Client: The target is SarZ, a helix-turn-helix transcriptional regulator from Bacilli: MEKNIGRLVKKASNQLGREFDQFAKPYDLTGTQMSIIDFLSHDWKEEYFQQDIEKEFNIQRSTTTVLLQRMEKKELIYRQVSQKDARQKSVHLTQKAQDLVAECRSYFQLQEKELEERFSEDEIAIFEKILDYYVKKK

The starting binder is this nanobody: EVQLVESGGGLVQPGRSLTLSCAASGSTLSIYAVGWYRQAPGKQRELVAAIYDDDTNYADSVKGRFTISRDNAKNSIYLQMNSLRPEDTALYYCARQGWFSSRFGYWGQGTQVTVSS

The two are predicted to dock like this:
């Protein structure tokens, strides 16, 4: 039976998602929630807004709104009037979520190491090129 | 292995310009967040400028003076530093986002910029 590359891509994405969900489960989190914690912990911007999360994770506004409400209810994030625009609210990590950043980083560091150990630089570069084509394809 | 190599640092007089370059091997820069950090002696490393996709971000202290840019064909990023001041003196590092984490996880060795009369 021949492999279907489109199904293989979907299966690979699902497998990575399940592994991250399993890691996040002891913390009463989904993998997506831990990914957002990781994203918001990044110091490349001073303020993050809901639209930054929508763009980064390629998820619809309504879905992102529900996700952030759940995270707010779990005391993982809070909203604050933006220092740049008083009509907008920025999204910030709570101390509870900040305490989880090191755990999330630890998981990603293991994934980084496994990738480098299993595959050559040339194989990784080819993989990046292929993924970028499909992500940007219209 | 991802390798980031900075170049273009040096000793310059206040008010002059420098262009820093960072060339990457072992990975494609264009699909990740990339940026420049600097660290002065005895101080914490601080973000100078970053680029992701078409978006850029600058520290307040360098806005209007520094410009980050990317050349995807050369797998490189640049920092154009104009109107240099003594407080810009630092070791400048190139950084790339991790493969799985949004945080910067890959760092160059740095290039020294010294601004002095």
């Amino acid at each position: 039976m021949e492999k279907n590359i489109g199904r293989l891509v979907k299966k690979a994405s699902n497998q990575l998602g399940r592994e991250f969900d399993q890691f996040a489960k002891p913390y009463d989190l989904t993998g997506t929630q831990m990914s957002i914690i990781d994203f918001l912990s990044h110091d490349w911007k001073e303020e993050y807004f809901q639209q930054d999360i929508e763009k980064e994770f390629n998820i619809q506004r309504s879905t992102t709104t529900v996700l952030l409400q759940r995270m707010e209810k779990k005391e993982l994030i809070y909203r604050q009037v933006s220092q740049k625009d008083a009509r907008q609210k920025s999204v910030h990590l709570t101390q509870k979520a900040q305490d989880l950043v090191a755990e999330c980083r630890s998981y990603f560091q293991l994934q980084e190491k496994e990738l480098e150990e299993r595959f050559s630089e040339d194989e990784i570069a080819i993989f990046e090129k292929i993924l970028d084509y499909y992500v940007k394809k219209k | 292995e991802v390798q980031l190599v900075e170049s273009g640092g040096g000793l310059v007089q206040p008010g002059r310009s420098l262009t820093l370059s960072c060339a990457a091997s072992g990975s494609t820069l264009s699909i990740y967040a990339v940026g420049w950090y600097r660290q002065a002696p005895g101080k914490q490393r601080e973000l100078v400028a970053a680029i992701y996709d078409d978006d850029t971000n600058y520290a307040d202290s360098v806005k209007g003076r520094f410009t980050i840019s990317r050349d995807n064909a050369k797998n490189s990023i640049y920092l154009q530093m104009n109107s240099l001041r003594p407080e810009d003196t630092a070791l400048y590092y190139c950084a790339r986002q991790g493969w799985f984490s949004s945080r910067f996880g890959y760092w160059g060795q740095g290039t020294q910029v010294t601004v002095s009369s």

How does it sit?

Consultant: All structures and outcomes here are computed rather than measured, with each effect inferred by comparing predicted interfaces. Numbering is sequential along each chain, not by an antibody scheme.

In the binder's CDR3 loop, Trp99 and Phe100 lie against a helical patch around target Phe108, Glu112 and Leu115. CDR1 gathers around target Glu128, while CDR2 and the framework meet target Trp44 in a loop.

Client: What does W99Y in CDR3 do?

Consultant: It is predicted to bind more tightly and becomes the running best. Tyrosine keeps tryptophan's contacts with target Glu112, Leu115, Glu116 and Ile124 but loses the hydrogen bond to Glu128. Binder Tyr106 gains one to target Glu116, so the smaller ring may let its neighbours settle closer.

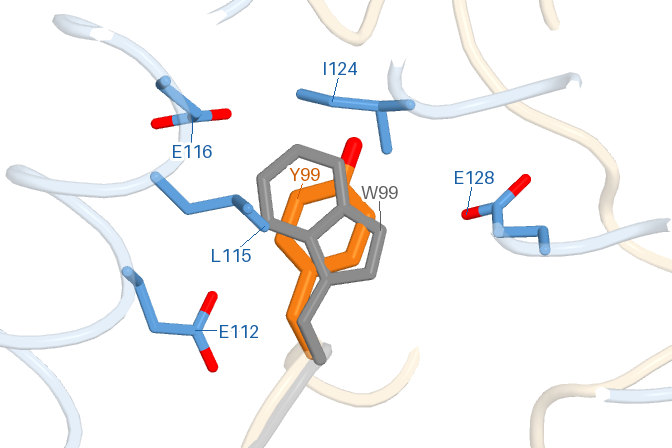
W99Y beside target Glu112, Leu115, Glu116, Ile124 and Glu128, with the old side chain gray, the new one orange and target residues blue. Each close-up shows one of several predicted models, with close polar atoms joined by dashes; the discussion ignores those that don't recur across predictions.

Client: And Y99S with F100L?

Consultant: This design is expected to be a far weaker binder and is dropped. Both rings previously covered the helical patch. The variant cannot be placed reliably, so lost packing is only a plausible explanation, and neither mutation can be singled out.

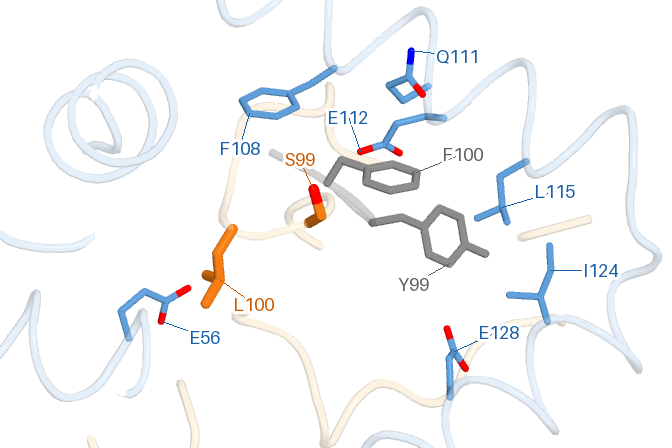
Y99S and F100L laid onto the earlier design's pose, near target Phe108, Glu112, Leu115 and Ile124.

Client: What about Y52K in CDR2 with Y99F?

Consultant: The pair is predicted to be advantageous, and both carry forward. Binder Lys52 still touches target Trp44 and replaces a hydrogen bond to Glu56 with a salt bridge. Binder Phe99 keeps tyrosine's contacts, suggesting the hydroxyl is dispensable. The new charge pair may help, but its effect isn't isolated.

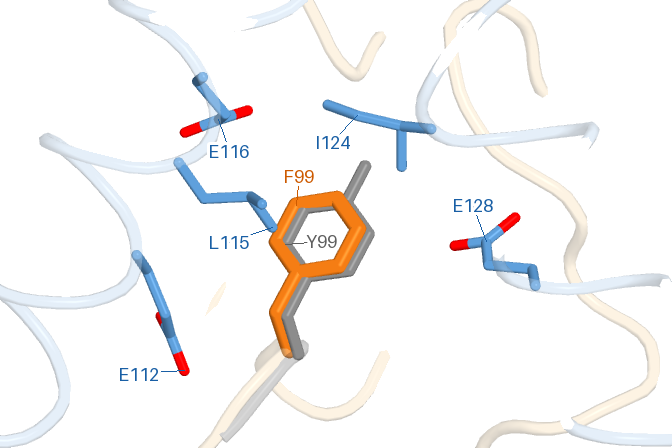
Y99F among target Glu112, Leu115, Glu116 and Ile124.

Client: How does Y32V in CDR1 fare with R103G in CDR3?

Consultant: The design is predicted to bind more weakly, so the running best stands. Valine loses tyrosine's hydrogen bond and packing with target Glu128. Glycine gives up arginine's hold on target Ser41 and Arg105 and only grazes Asp38 and His42. Either loss could matter.

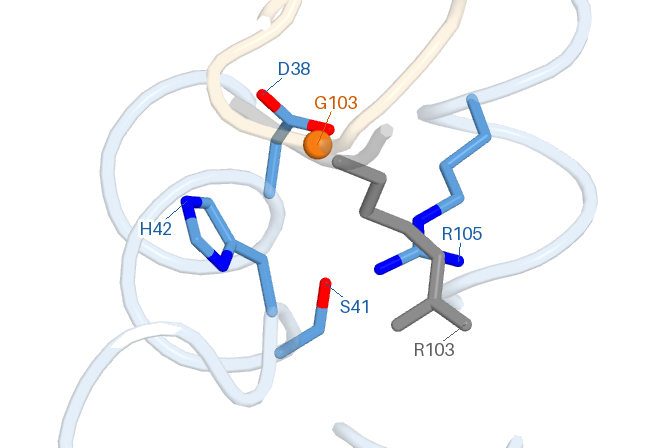
R103G near target Asp38, Ser41, His42 and Arg105.

Client: What about F99R with S101K, both in CDR3?

Consultant: They are predicted to be very damaging and are not kept. Binder Arg99 forms salt bridges with target Glu116 and Glu128 but loses much of the ring's packing. Binder Lys101 reaches target Glu56 and His42, abandoning serine's contacts with Asp38, Phe108 and Glu112. The new charge pairs apparently cannot make up for the loop's original fit.

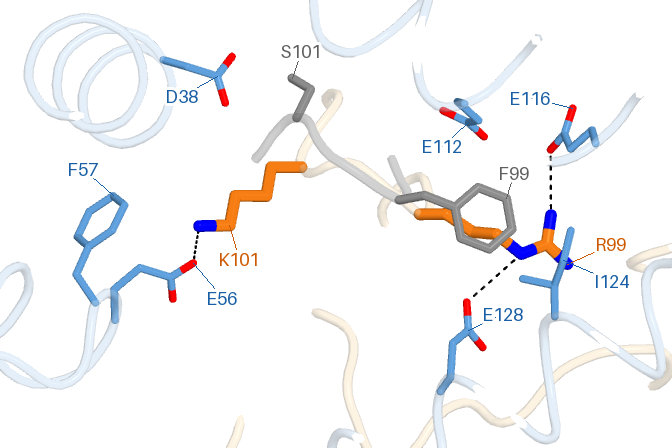
F99R and S101K with target Asp38, Glu56, Glu116 and Glu128.

Client: And F99L with S101Y?

Consultant: This design is predicted to bind far more weakly and is set aside. Its placement is too uncertain to read contacts from. Tyrosine may be too bulky where serine bonds to target Asp38, though leucine could contribute too.

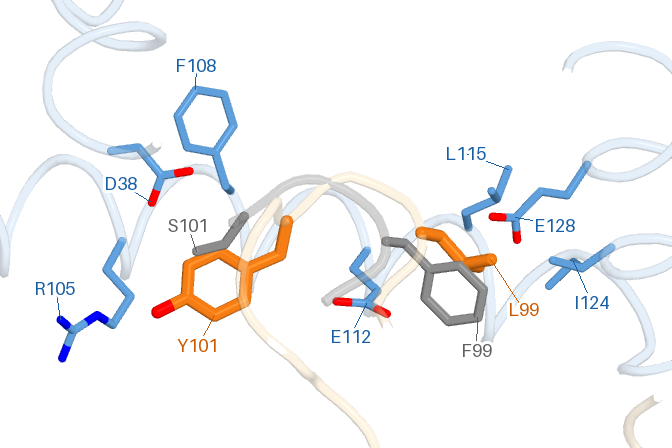
F99L and S101Y with target Asp38, Phe108, Glu112 and Leu115.

Client: What does F100L do alone?

Consultant: It is expected to give a much weaker binder, so phenylalanine stays. Leucine retains target Phe108, Gln111 and Glu112 but misses Leu115, and binder Phe99 loses target Ile124. The ring seems to fill this patch and help seat its neighbour.

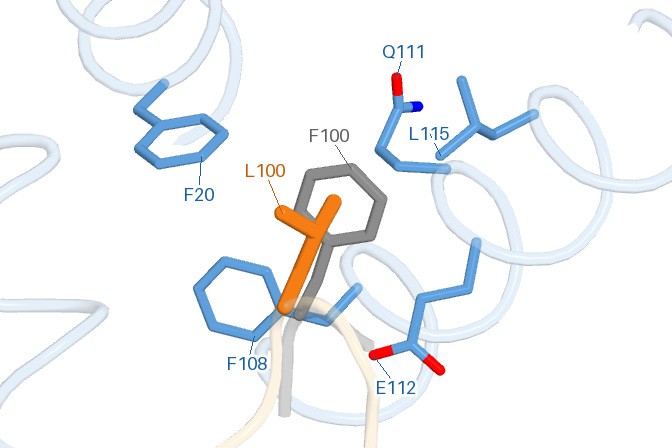
F100L beside target Phe108, Gln111, Glu112 and Leu115.

Client: And F104V, further along CDR3?

Consultant: It is predicted to bind more tightly and becomes the running best. Valine touches target Trp44, as phenylalanine does. That tryptophan gains packing from binder Tyr37 and a backbone hydrogen bond from binder Ser102, while losing packing from binder Lys52 and Asn57. A smaller side chain may let it nestle against the framework.

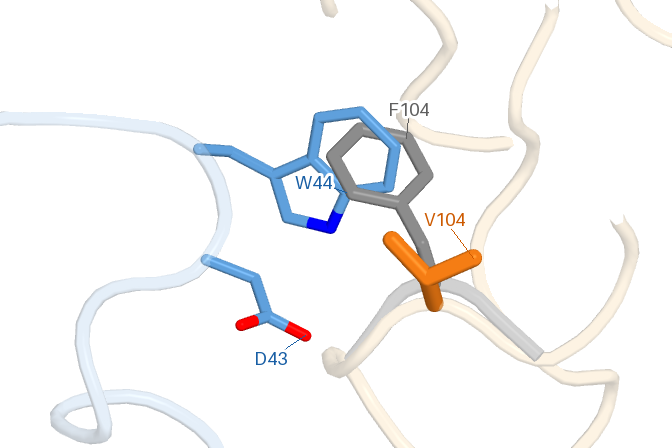
F104V beside target Asp43 and Trp44.

Client: What happens with F99R by itself?

Consultant: It is predicted to be tolerated, with no clear gain, so binder Phe99 stays. Arginine keeps target Glu112 and Ile124, loses Leu115, and forms salt bridges with Glu112, Glu116 and Glu128. Charge may compensate for packing. This points toward S101K in the earlier pair, although the running best has since changed.

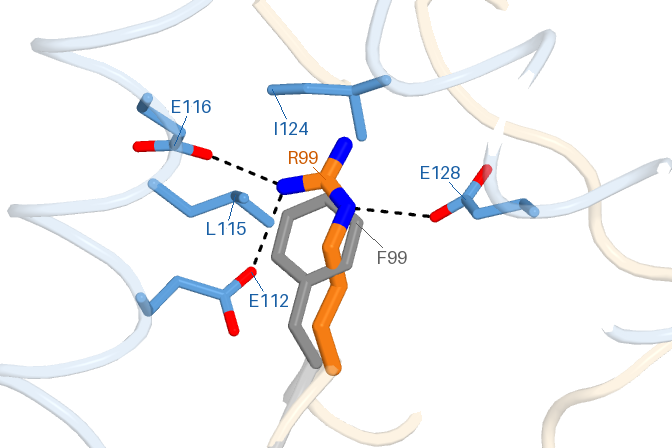
F99R among target Glu112, Glu116, Ile124 and Glu128.

Client: How about Q97E with F99Y, both in CDR3?

Consultant: Predicted binding is about the same, and neither is adopted. Binder Glu97 still touches target Trp44 but sits near the like charge of Glu56, while tyrosine keeps phenylalanine's contacts. A new salt bridge from binder Asp55 to target Lys45 may offset any repulsion.

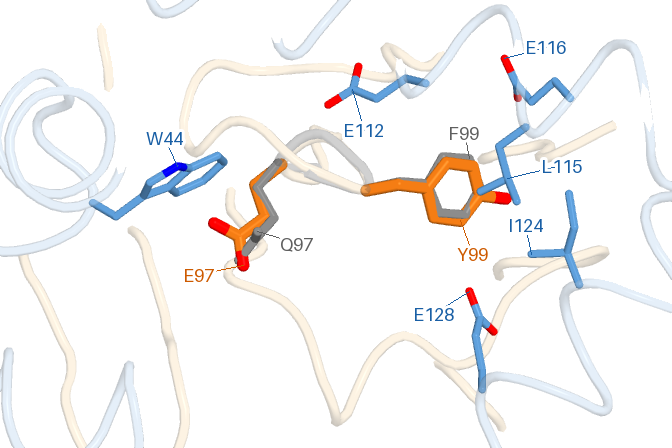
Q97E and F99Y with target Trp44, Glu112, Leu115 and Ile124.

Client: And F100H?

Consultant: It is predicted to be very damaging and is discarded. Like leucine, histidine keeps the other contacts but misses target Leu115. A smaller, more polar ring seems a poor substitute on this hydrophobic patch.

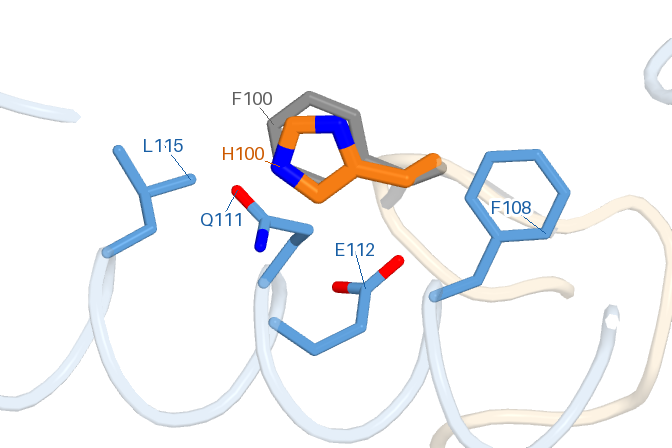
F100H beside target Phe108, Gln111, Glu112 and Leu115.

Client: What does Y32N do in CDR1?

Consultant: The design is predicted to bind far more weakly, so tyrosine stays. The shorter asparagine hardly reaches target Glu128, losing the hydrogen bond and packing. Binder Arg96 and Phe99 pick up contacts with that glutamate, apparently without compensating.

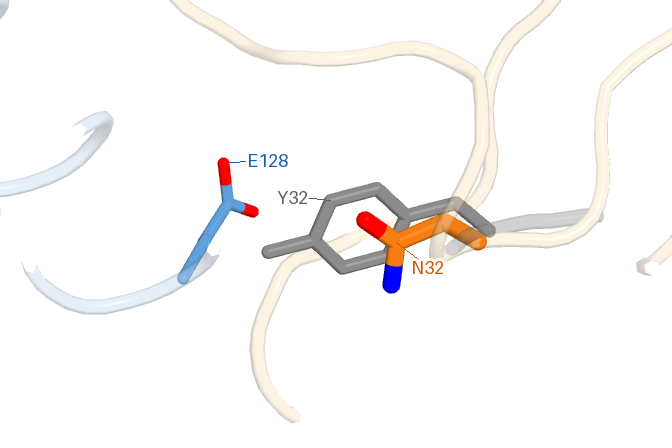
Y32N beside target Glu128.

Client: What about R103L with V104F in CDR3?

Consultant: This is expected to be a weaker binder and isn't kept. Leucine stays against target Arg105 and removes a like-charge pairing, but loses the hydrogen bonds to Ser41. Phenylalanine moves to target His42, and Trp44 loses several binder contacts. Undoing the earlier valine gain could explain this, so leucine's share is unclear.

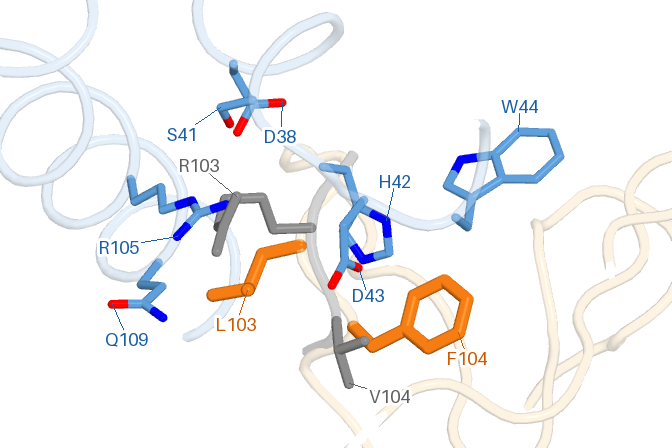
R103L and V104F with target Ser41, His42, Trp44 and Arg105.

Client: And R96A, at the start of CDR3?

Consultant: It is predicted to be tolerated, leaving the running best unchanged. Arginine only brushes target Trp44 and Glu128 here, and alanine still brushes Trp44, so there seems little to lose.

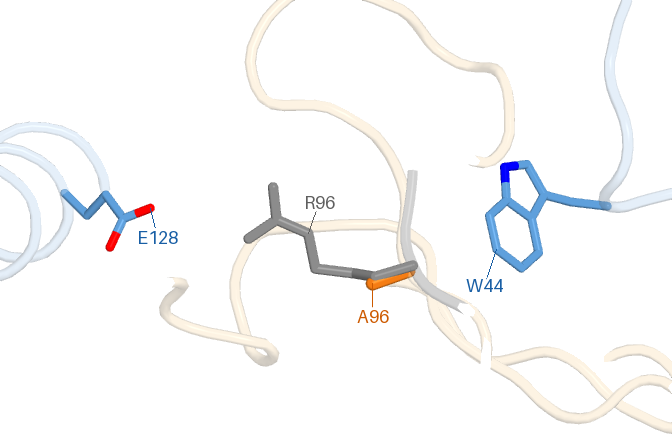
R96A near target Trp44 and Glu128.

Client: What about Y106E, at that loop's other end?

Consultant: It is predicted to bind much more weakly and is dropped. A hydrogen bond to target Glu116 gives way to two neighbouring negative charges. Binder Phe99 and Phe100 also lose some packing, suggesting that repulsion unsettles the loop.

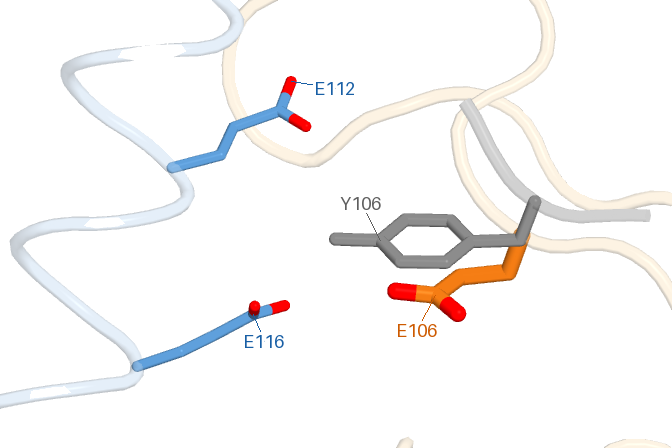
Y106E beside target Glu112 and Glu116.

Client: Which design is best overall?

Consultant: The one carrying Y52K, W99F and F104V. It is predicted to bind far more tightly than the start, with a confidently modelled interface: EVQLVESGGGLVQPGRSLTLSCAASGSTLSIYAVGWYRQAPGKQRELVAAIKDDDTNYADSVKGRFTISRDNAKNSIYLQMNSLRPEDTALYYCARQGFFSSRVGYWGQGTQVTVSS

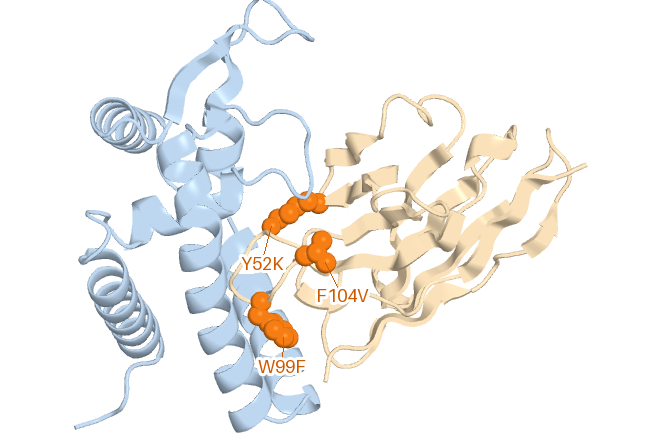
The final complex, with the target pale blue, the binder pale orange and the side chains changed by Y52K, W99F and F104V as orange spheres.

Client: So what does this target want from a binder?

Consultant: The predictions favor binder Phe100 against target Phe108 and Leu115, with binder Tyr32 and Tyr106 hydrogen bonding to target Glu128 and Glu116 respectively. Binder position 99 is more permissive: tyrosine does better than tryptophan, and phenylalanine and arginine also serve. Compact valine at binder position 104 suits target Trp44.

Less certainly, since they change only in paired mutations, the predictions support binder Lys52 by target Glu56, a small Ser101 by target Asp38, and Arg103 by target Ser41. On the binder, they disfavor smaller side chains at 32 and 100, a negative charge at 106, and probably bulk at 101.